# Changing a minibinder against a DUF2478 protein

An aspartate sits on a loop of the target, between an isoleucine and a nearby lysine, offering a negative charge beside a greasy surface. The target is a DUF2478 domain-containing protein from Ignavibacteriota, possibly a single domain of it, and the binder is a helical minibinder of 69 residues.

Target sequence: MNKIKIVTGKIKTGKTTRLMRWATSQKNIDGIFQPVIDDKRFVYHIGSRTLKPLETSETENVTSIGKYNFSNQTFAWSQKILSDYAAKNLDWIIVDEIGPLELQGKGLEPVISKLLSERENIHSKILCVVRDSILEKFIEHYGLQNDYEIFELKE

Starting design: MTEEDRARLERLRARLREMAEEVREARAAGDPAATEEAERDLGDYALLASLYAENVADKERRERRRRRQ

Predicted complex (target, then binder):
């Protein structure tokens, strides 16, 4: 039916970890999660089982938001991972999280725009994690009106 | 393993012990909803801790292989 699935909710509701558990029971799935571990944000790549820090105390090669610094190297790594998925025959592609940085063309962009624009030409369902506070802006920004479904985890 | 990795693993283990105590307290209070929530929170945190520990172990294995060849 709809290729775009959206998990939404308030921050710190445990949705990333619940989705990670759900993903372990799925076949032919890949993508990235952004878990918070020990109060620091990381990126986890399903296919390589690799975890890299996103939030960093470094001040060079970072994207700064307020007092937080995010590793541009980890963003670049994540973008490279996501850029390969259109050519793969996956059942699920996971993108956790799409937020204000991406709506400003930073973070995981431009790869998110390219992936979503190709949705009709690929087999995969694309699961996007988006905070409820920016859900309306997300839908408008990527032109997804009437072209998405809210995804709800059981229990 | 790096000192940062060691310190973080120790903090994760300490938090898991605290959450296990929270589960025991909820059970003792006889509150099924609080017990289910505490058990879920503990399970979620345990998953994250195991992912981090596995990543540290993988780095150690790669480091050992490089040093030998």
């Amino acid at each position: 039916m709809n290729k775009i699935k959206i998990v939404t909710g308030k921050i710190k509701t445990g949705k990333t970890t619940r989705l990670m558990r759900w993903a372990t029971s799925q076949k032919n799935i890949d993508g990235i999660f952004q878990p918070v571990i020990d109060d620091k944000r990381f990126v986890y790549h399903i296919g390589s089982r690799t975890l890299k820090p996103l939030e960093t105390s470094e001040t060079e090669n970072v994207t700064s938001i307020g007092k937080y610094n995010f590793s541009n190297q980890t963003f670049a790594w994540s973008q490279k991972i996501l850029s390969d998925y259109a050519a793969k025959n996956l059942d699920w592609i996971i993108v956790d999280e799409i937020g204000p940085l991406e709506l400003q063309g930073k973070g995981l962009e431009p790869v998110i725009s390219k992936l979503l624009s190709e949705r009709e030409n690929i087999h995969s369902k694309i699961l996007c994690v988006v905070r409820d506070s920016i859900l309306e802006k997300f839908i408008e920004h990527y032109g997804l009106q009437n072209d998405y479904e809210i995804f709800e985890l059981k229990e | 393993m790096t000192e940062e990795d060691r310190a973080r693993l120790e903090r994760l283990r300490a938090r898991l012990r605290e959450m296990a105590e929270e589960v025991r307290e909820a059970r003792a209070a006889g509150d099924p909803a609080a017990t289910e929530e505490a058990e879920r929170d503990l399970g979620d945190y345990a998953l994250l801790a195991s992912l981090y520990a596995e990543n540290v172990a993988d780095k150690e294995r790669r480091e050992r292989r490089r040093r030998r060849q």

All structures here are predicted, and every outcome comes from comparing computed interfaces, with nothing measured.

The binder's first helix lies against the target loop carrying Ile37 and Asp38. Its second helix runs from the target's helical Thr17 and Arg21 to the strand residues Phe42, Tyr44 and Leu51. Each variant is compared with the reference, the best design so far, which is initially the starting design.

## R8Y

With R8Y, the modelled interface deteriorates. Binder Arg8, in the first helix, forms a salt bridge with target Asp38 and rests against Phe42. Tyrosine could plausibly lie against an aromatic ring, but it has no positive charge to offer the aspartate. The variant has no reliable pose, so the lost ion pair is an inferred cause. Arg8 stays.

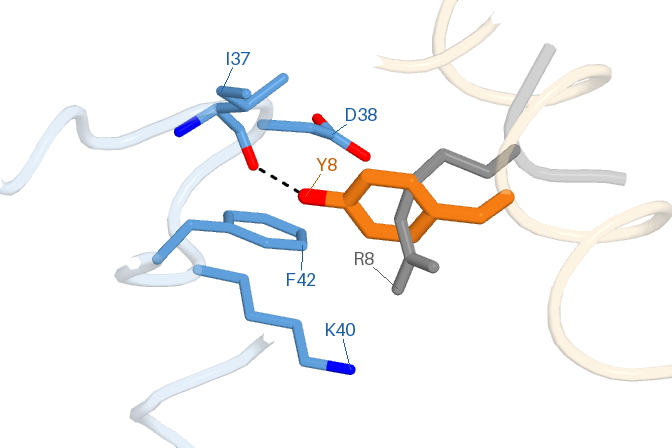
R8Y near target Ile37, Asp38, Lys40 and Phe42, with the old side chain gray, the new one orange and target residues blue. Throughout, dashed lines are the polar contacts of just the one model drawn; the discussion ignores those that don't recur across predictions.

## R8E+L48V

The pair R8E+L48V ranks far worse. Glutamate would put a negative charge beside target Asp38, while valine shortens the second-helix leucine that touches target Ile37. The model cannot place this variant with confidence. Either change could be responsible, and neither is kept.

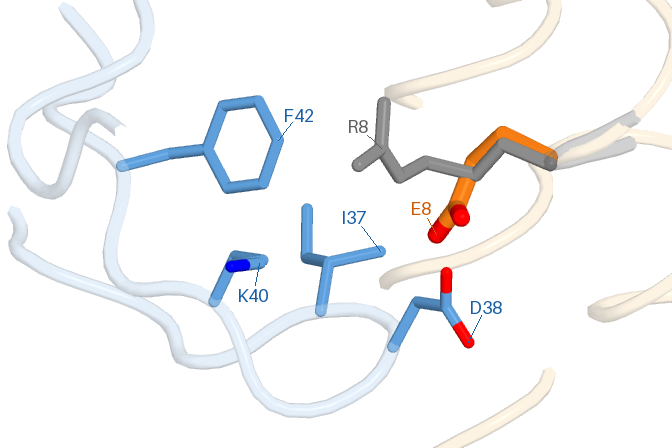
R8E laid onto the reference pose, with target Ile37, Asp38, Lys40 and Phe42.

## R8V+Y52V

R8V+Y52V is predicted to impair binding severely. In the reference, binder Arg8 and Tyr52 reach target Phe42 from different helices. Two short valines would probably leave that ring less covered, besides giving up the salt bridge to Asp38. No dependable pose emerges, and the two effects cannot be separated. Both changes are dropped.

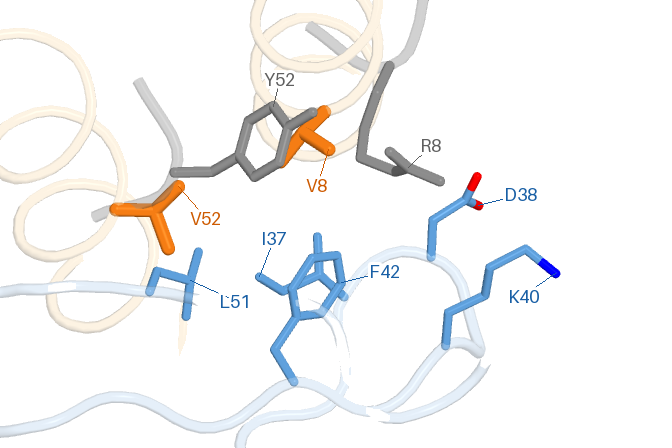
R8V+Y52V with target Ile37, Asp38, Lys40, Phe42 and Leu51.

## E37R

The modelled interface deteriorates sharply with E37R. Binder Glu37, in the second helix, has no lasting contact with the target, yet reversing its charge leaves the pose uncertain. The contacts do not explain this result. The reference is unchanged.

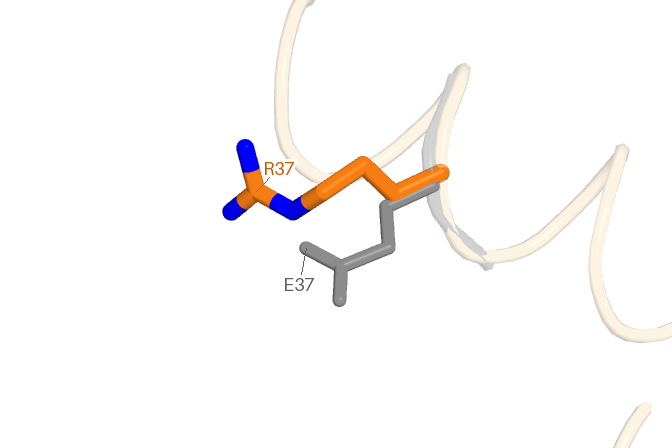
E37R laid onto the reference pose, with no target residue close enough to be drawn.

## D58R

D58R ranks far worse than the reference. Binder Asp58 lies further along the second helix and does not consistently touch the target. The arginine variant has no settled placement, and no lost contact accounts for that. Asp58 is retained.

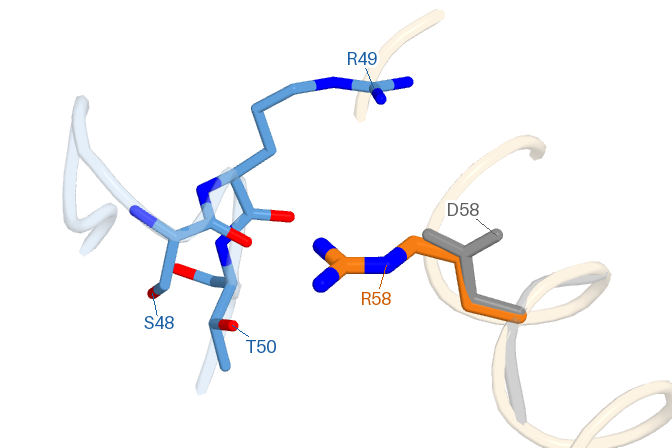
D58R laid onto the reference pose, near target Ser48, Arg49 and Thr50.

## D44Q+N55F

Together, D44Q+N55F are predicted to impair binding. Binder Asp44, in the second helix, touches target Thr17 and pairs with Arg21, while binder Asn55 lies against target Leu51. Glutamine removes the charge needed for the ion pair, and phenylalanine replaces a small amide with a ring. The resulting pose is unreliable, and the pair gives no verdict on either change alone. Neither goes forward.

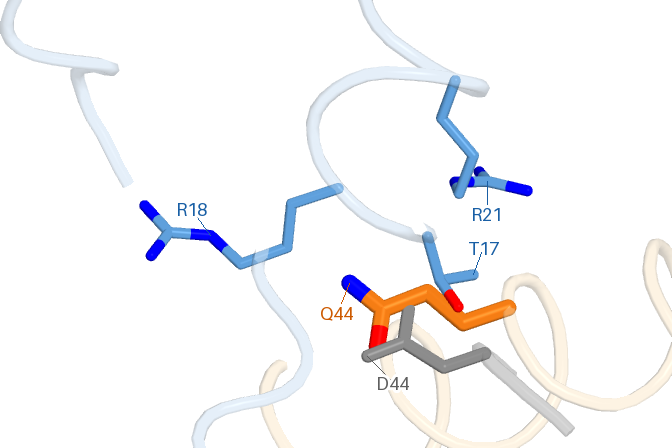
D44Q with target Thr17, Arg18 and Arg21.

## L47N

With L47N, the modelled interface improves greatly. Binder Leu47, in the middle of the second helix, lies against target Thr17 and Arg21, whereas the asparagine makes no steady contact here. The gains appear elsewhere: binder Leu12 now touches target Asp38, and binder Asn55 hydrogen-bonds to the backbone of target Arg49.

One reading is that leucine is too bulky or too greasy for this polar spot, and that a smaller amide lets the whole binder settle better. This variant becomes the reference.

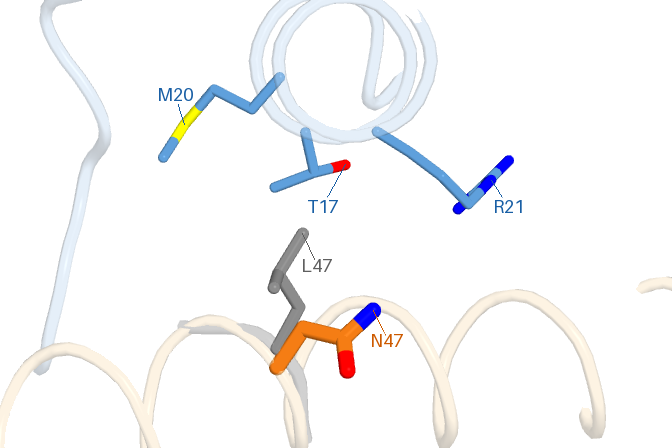
L47N with target Thr17, Met20 and Arg21.

## G43A

G43A ranks about the same as the reference. Binder Gly43, in the second helix, accepts a backbone hydrogen bond from target Arg21 in the starting design, but has no regular partner in the current reference. Alanine finds none either. Although alanine generally suits a helix better than glycine, no advantage shows here, and the change is not adopted.

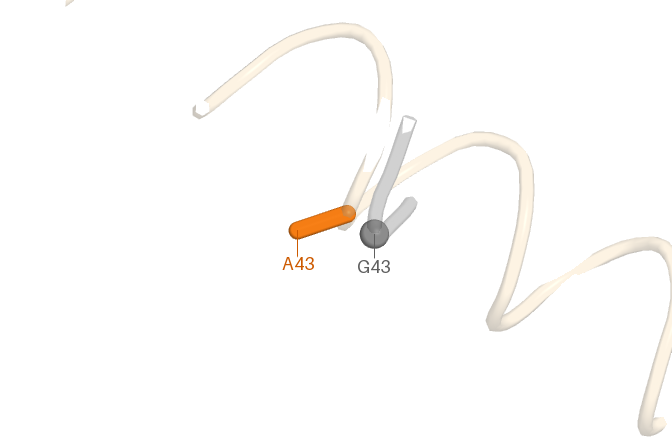
G43A, with no target residue near enough to be drawn.

## R8S+D44N

R8S+D44N is predicted to impair binding heavily. Serine removes binder Arg8's salt bridge to target Asp38 and its reach to Phe42. Asparagine keeps roughly the shape of binder Asp44, beside target Thr17, but lacks the charge that pairs with Arg21. Losing ion pairs on both helices may be why no trustworthy pose remains, though the share of each is unknown. The reference stands.

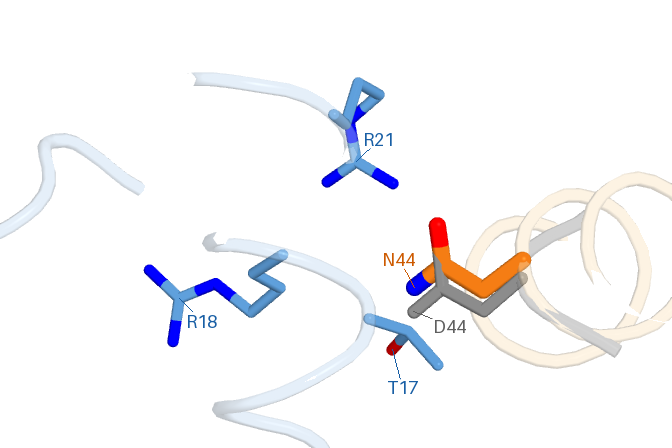
D44N laid onto the reference pose, with target Thr17, Arg18 and Arg21.

## R11H

The modelled interface deteriorates markedly under R11H. Binder Arg11, one helical turn from Arg8, also lies against target Asp38 and forms a salt bridge with it. Histidine is shorter and mostly uncharged at neutral pH, so it is unlikely to reproduce that pairing. The binder's position becomes uncertain, and Arg11 is kept.

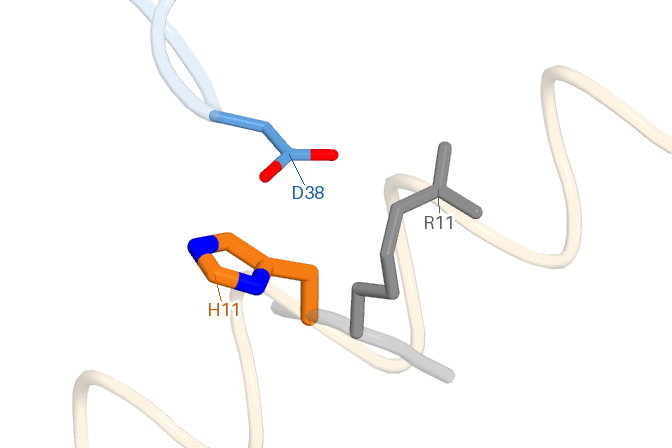
R11H beside target Asp38.

## R8K

R8K ranks far worse. Lysine preserves the positive charge of binder Arg8, yet the model no longer docks the binder convincingly. Arginine's flat guanidinium group can make paired hydrogen bonds to a carboxylate such as target Asp38 and offers a broad face to neighbours such as Phe42. Since tyrosine also ranks worse, the position appears to need arginine's shape and charge together. The change is discarded.

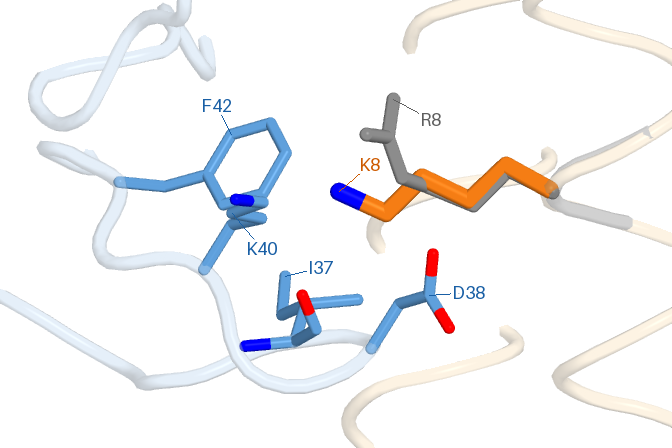
R8K laid onto the reference pose, with target Ile37, Asp38, Lys40 and Phe42.

## E54D

E54D leaves the modelled interface essentially unchanged. Binder Glu54, in the second helix, forms a salt bridge with target Arg49, and the shorter aspartate does too. The long, flexible arginine can presumably meet either acid. With nothing gained, the reference keeps Glu54.

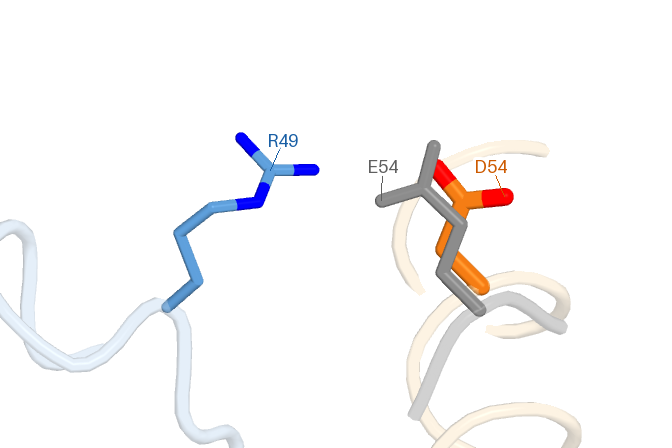
E54D beside target Arg49.

## L12F

L12F is predicted to impair binding substantially. Binder Leu12, in the first helix, fits against target Ile37 and Asp38. Phenylalanine is also hydrophobic, but its larger, rigid ring may crowd the loop that binder Arg8 and Arg11 need to reach. There is no reliable pose in which to check this. Leu12 remains.

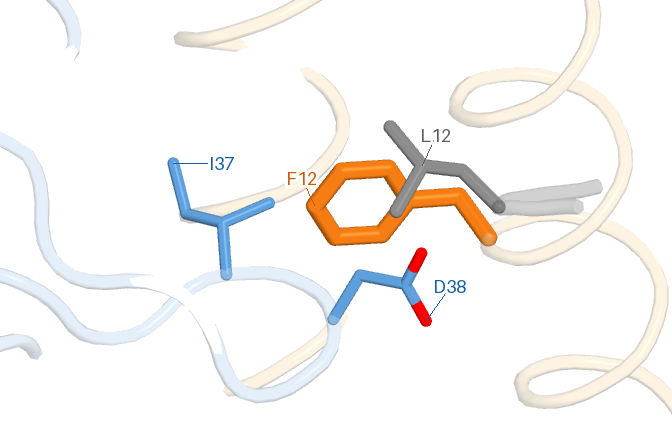
L12F with target Ile37 and Asp38.

## D44W

With D44W, the modelled interface deteriorates steeply. A large neutral ring replaces the binder aspartate that touches target Thr17 and pairs with Arg21, and the pose becomes doubtful. All three replacements tried here remove the negative charge, which suggests that this arginine-rich patch prefers an acid. Only tryptophan is tested alone, however, and its bulk could also be the cause. Asp44 stays.

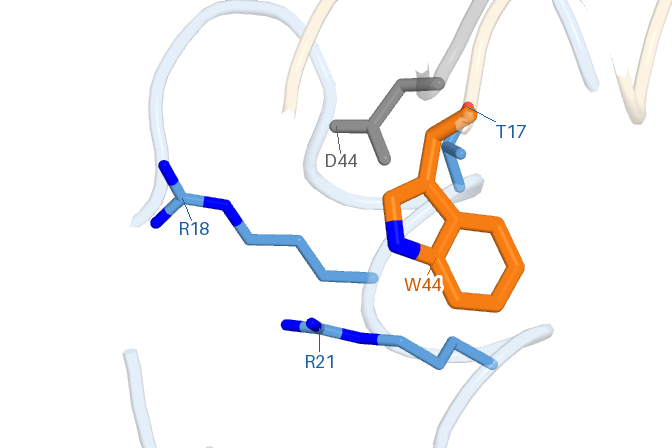
D44W with target Thr17, Arg18 and Arg21.

## N55Y

N55Y ranks better. In the reference, binder Asn55 hydrogen-bonds to the backbone of target Arg49 and Leu51 and touches Thr50 and Leu51. Tyrosine gives up those hydrogen bonds and spreads across target Phe42, Leu51 and Pro53. Covering this nonpolar patch with a ring seems to be worth more than the polar contacts it replaces. The earlier loss with D44Q+N55F may therefore stem from position 44, although both the ring and the background differ.

Other contacts shift too. Binder Arg8 leaves target Phe42 and lies against Lys40 despite their like charges, while binder Glu4 gains a salt bridge to that lysine. Binder Leu12 loses touch with target Asp38, and binder Tyr52 with target Leu51. N55Y joins L47N in the reference.

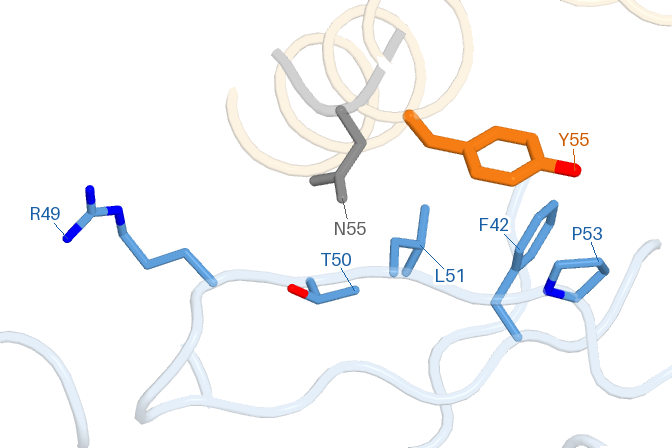
N55Y with target Phe42, Arg49, Thr50, Leu51 and Pro53.

## R11L

R11L is predicted to impair binding. The pose holds, but leucine only grazes target Asp38, and the salt bridge made by binder Arg11 is gone. Binder Arg8 picks up target Ile37, and binder Arg40 moves from target Arg21 to the equally positive Arg18. Taken with R11H, this suggests that position 11 needs a long, positively charged side chain. The change is not carried forward.

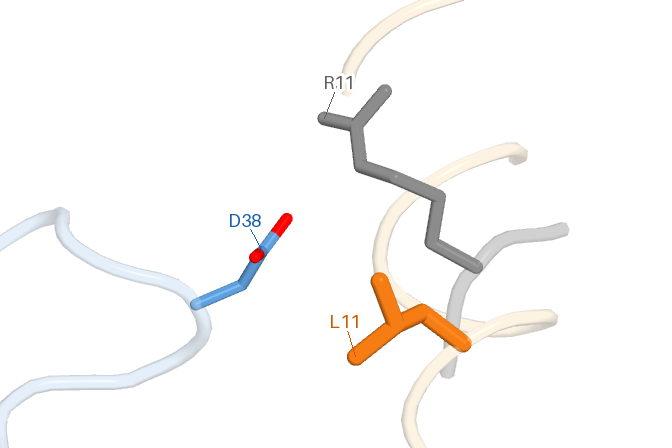
R11L beside target Asp38.

## G43A+L51V

The modelled interface improves with G43A+L51V. Binder Ala43 now rests against target Arg21, where glycine has no stable contact. Further along the second helix, binder Leu51 touches only target Tyr44, whereas the smaller valine reaches target Met20, Tyr44 and Leu51. A compact side chain may let the helix sit closer to this hydrophobic surface.

Binder Arg8 also gains target Ile37, and binder Arg40 shifts from target Arg21 to Arg18 and Glu155, while the salt bridge from binder Glu4 to target Lys40 is lost. G43A alone is neutral on an earlier reference, which hints at a role for valine, but L51V is never tested alone. The gain belongs to the pair, and both enter the reference.

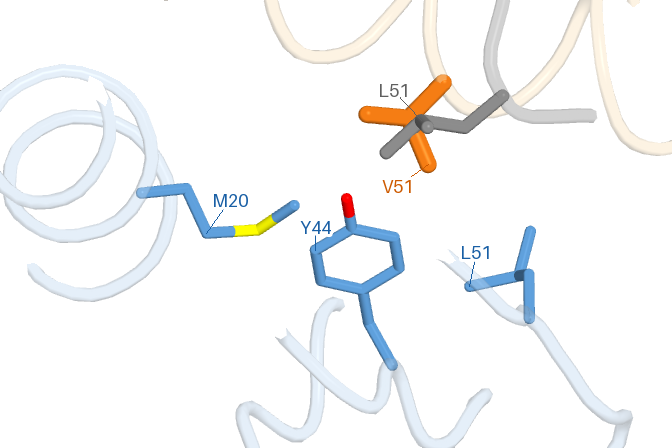
L51V with target Met20, Tyr44 and Leu51.

## Y52F

Y52F makes no appreciable difference to the ranking. Binder Tyr52 lies against target Ile37, Phe42 and Leu51, and phenylalanine keeps Ile37 and Phe42. The ring appears to do the useful work, with little contribution from the hydroxyl. The reference retains tyrosine.

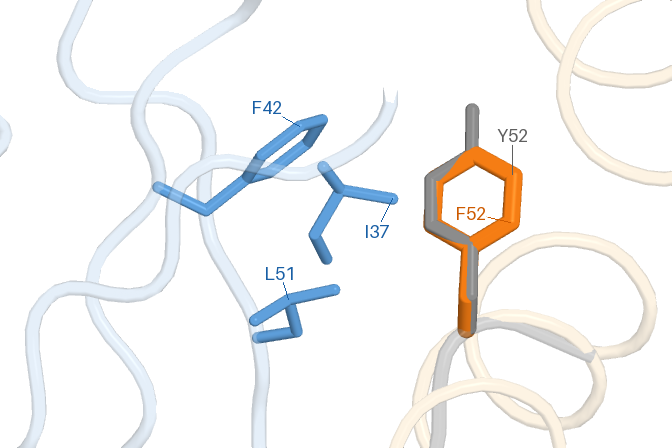
Y52F with target Ile37, Phe42 and Leu51.

## D58R

On the current reference, D58R ranks about the same. Binder Asp58 still has no persistent partner, while arginine hydrogen-bonds to target Thr50 and to the backbone of Ser48 and Arg49. It also brings its positive charge close to Arg49, which may cancel the benefit. The large loss from the same change in the starting design shows that an outcome can depend on the rest of the binder. Asp58 is kept.

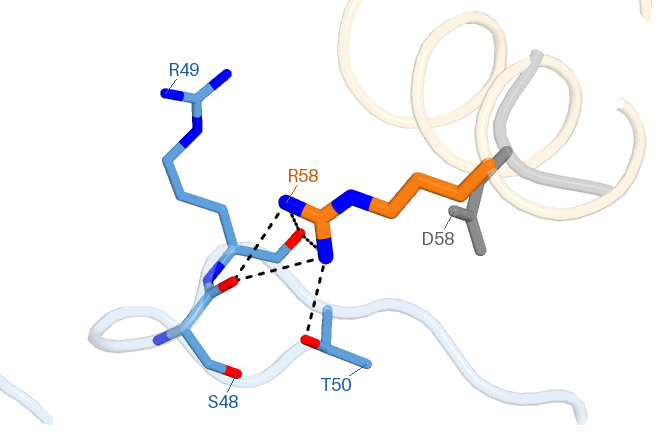
D58R with target Ser48, Arg49 and Thr50.

## The best design and what the target wants

The best design carries G43A+L47N+L51V+N55Y. It ranks far better than the starting design, and its interface is predicted with confidence.

Final design: MTEEDRARLERLRARLREMAEEVREARAAGDPAATEEAERDLADYANLASVYAEYVADKERRERRRRRQ

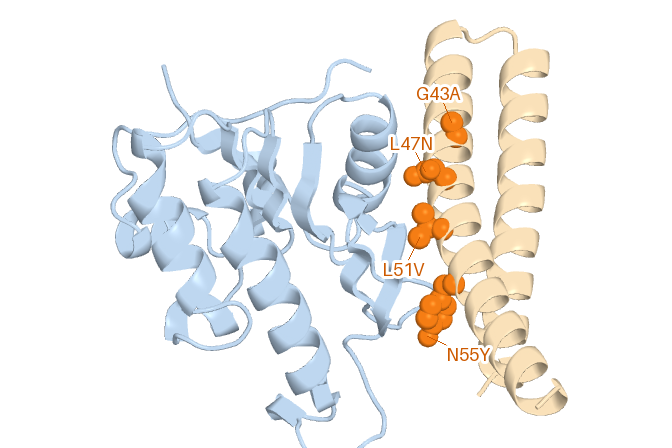
The whole final complex, with the target pale blue, the binder pale orange and the side chains that differ from the start as orange spheres.

At the target's Ile37 and Asp38 loop, the predictions favor arginines at binder positions 8 and 11, both paired with Asp38, and leucine at 12 against Ile37. Along the target helix, they favor keeping binder Asp44, which in the final model pairs with Arg18 and Arg21, while binder Asp41 also pairs with Arg18. Nearby, a small polar asparagine at binder position 47 is much preferred to leucine.

The target's nonpolar surface takes hydrophobic side chains of fitting size. Binder Leu48 covers target Thr17, Met20, Pro35 and Ile37. Valine at binder position 51, favored together with alanine at 43, meets target Met20, Tyr44 and Leu51. Either tyrosine or phenylalanine serves at binder position 52, and tyrosine at 55 covers target Phe42, Leu51 and Pro53.

The predictions argue against replacing Arg8 or Arg11, even with lysine at position 8, and against large rings at binder positions 12 and 44. They also counsel care with acid-to-arginine changes at binder positions 37 and 58, which can be costly even where no contact is lost.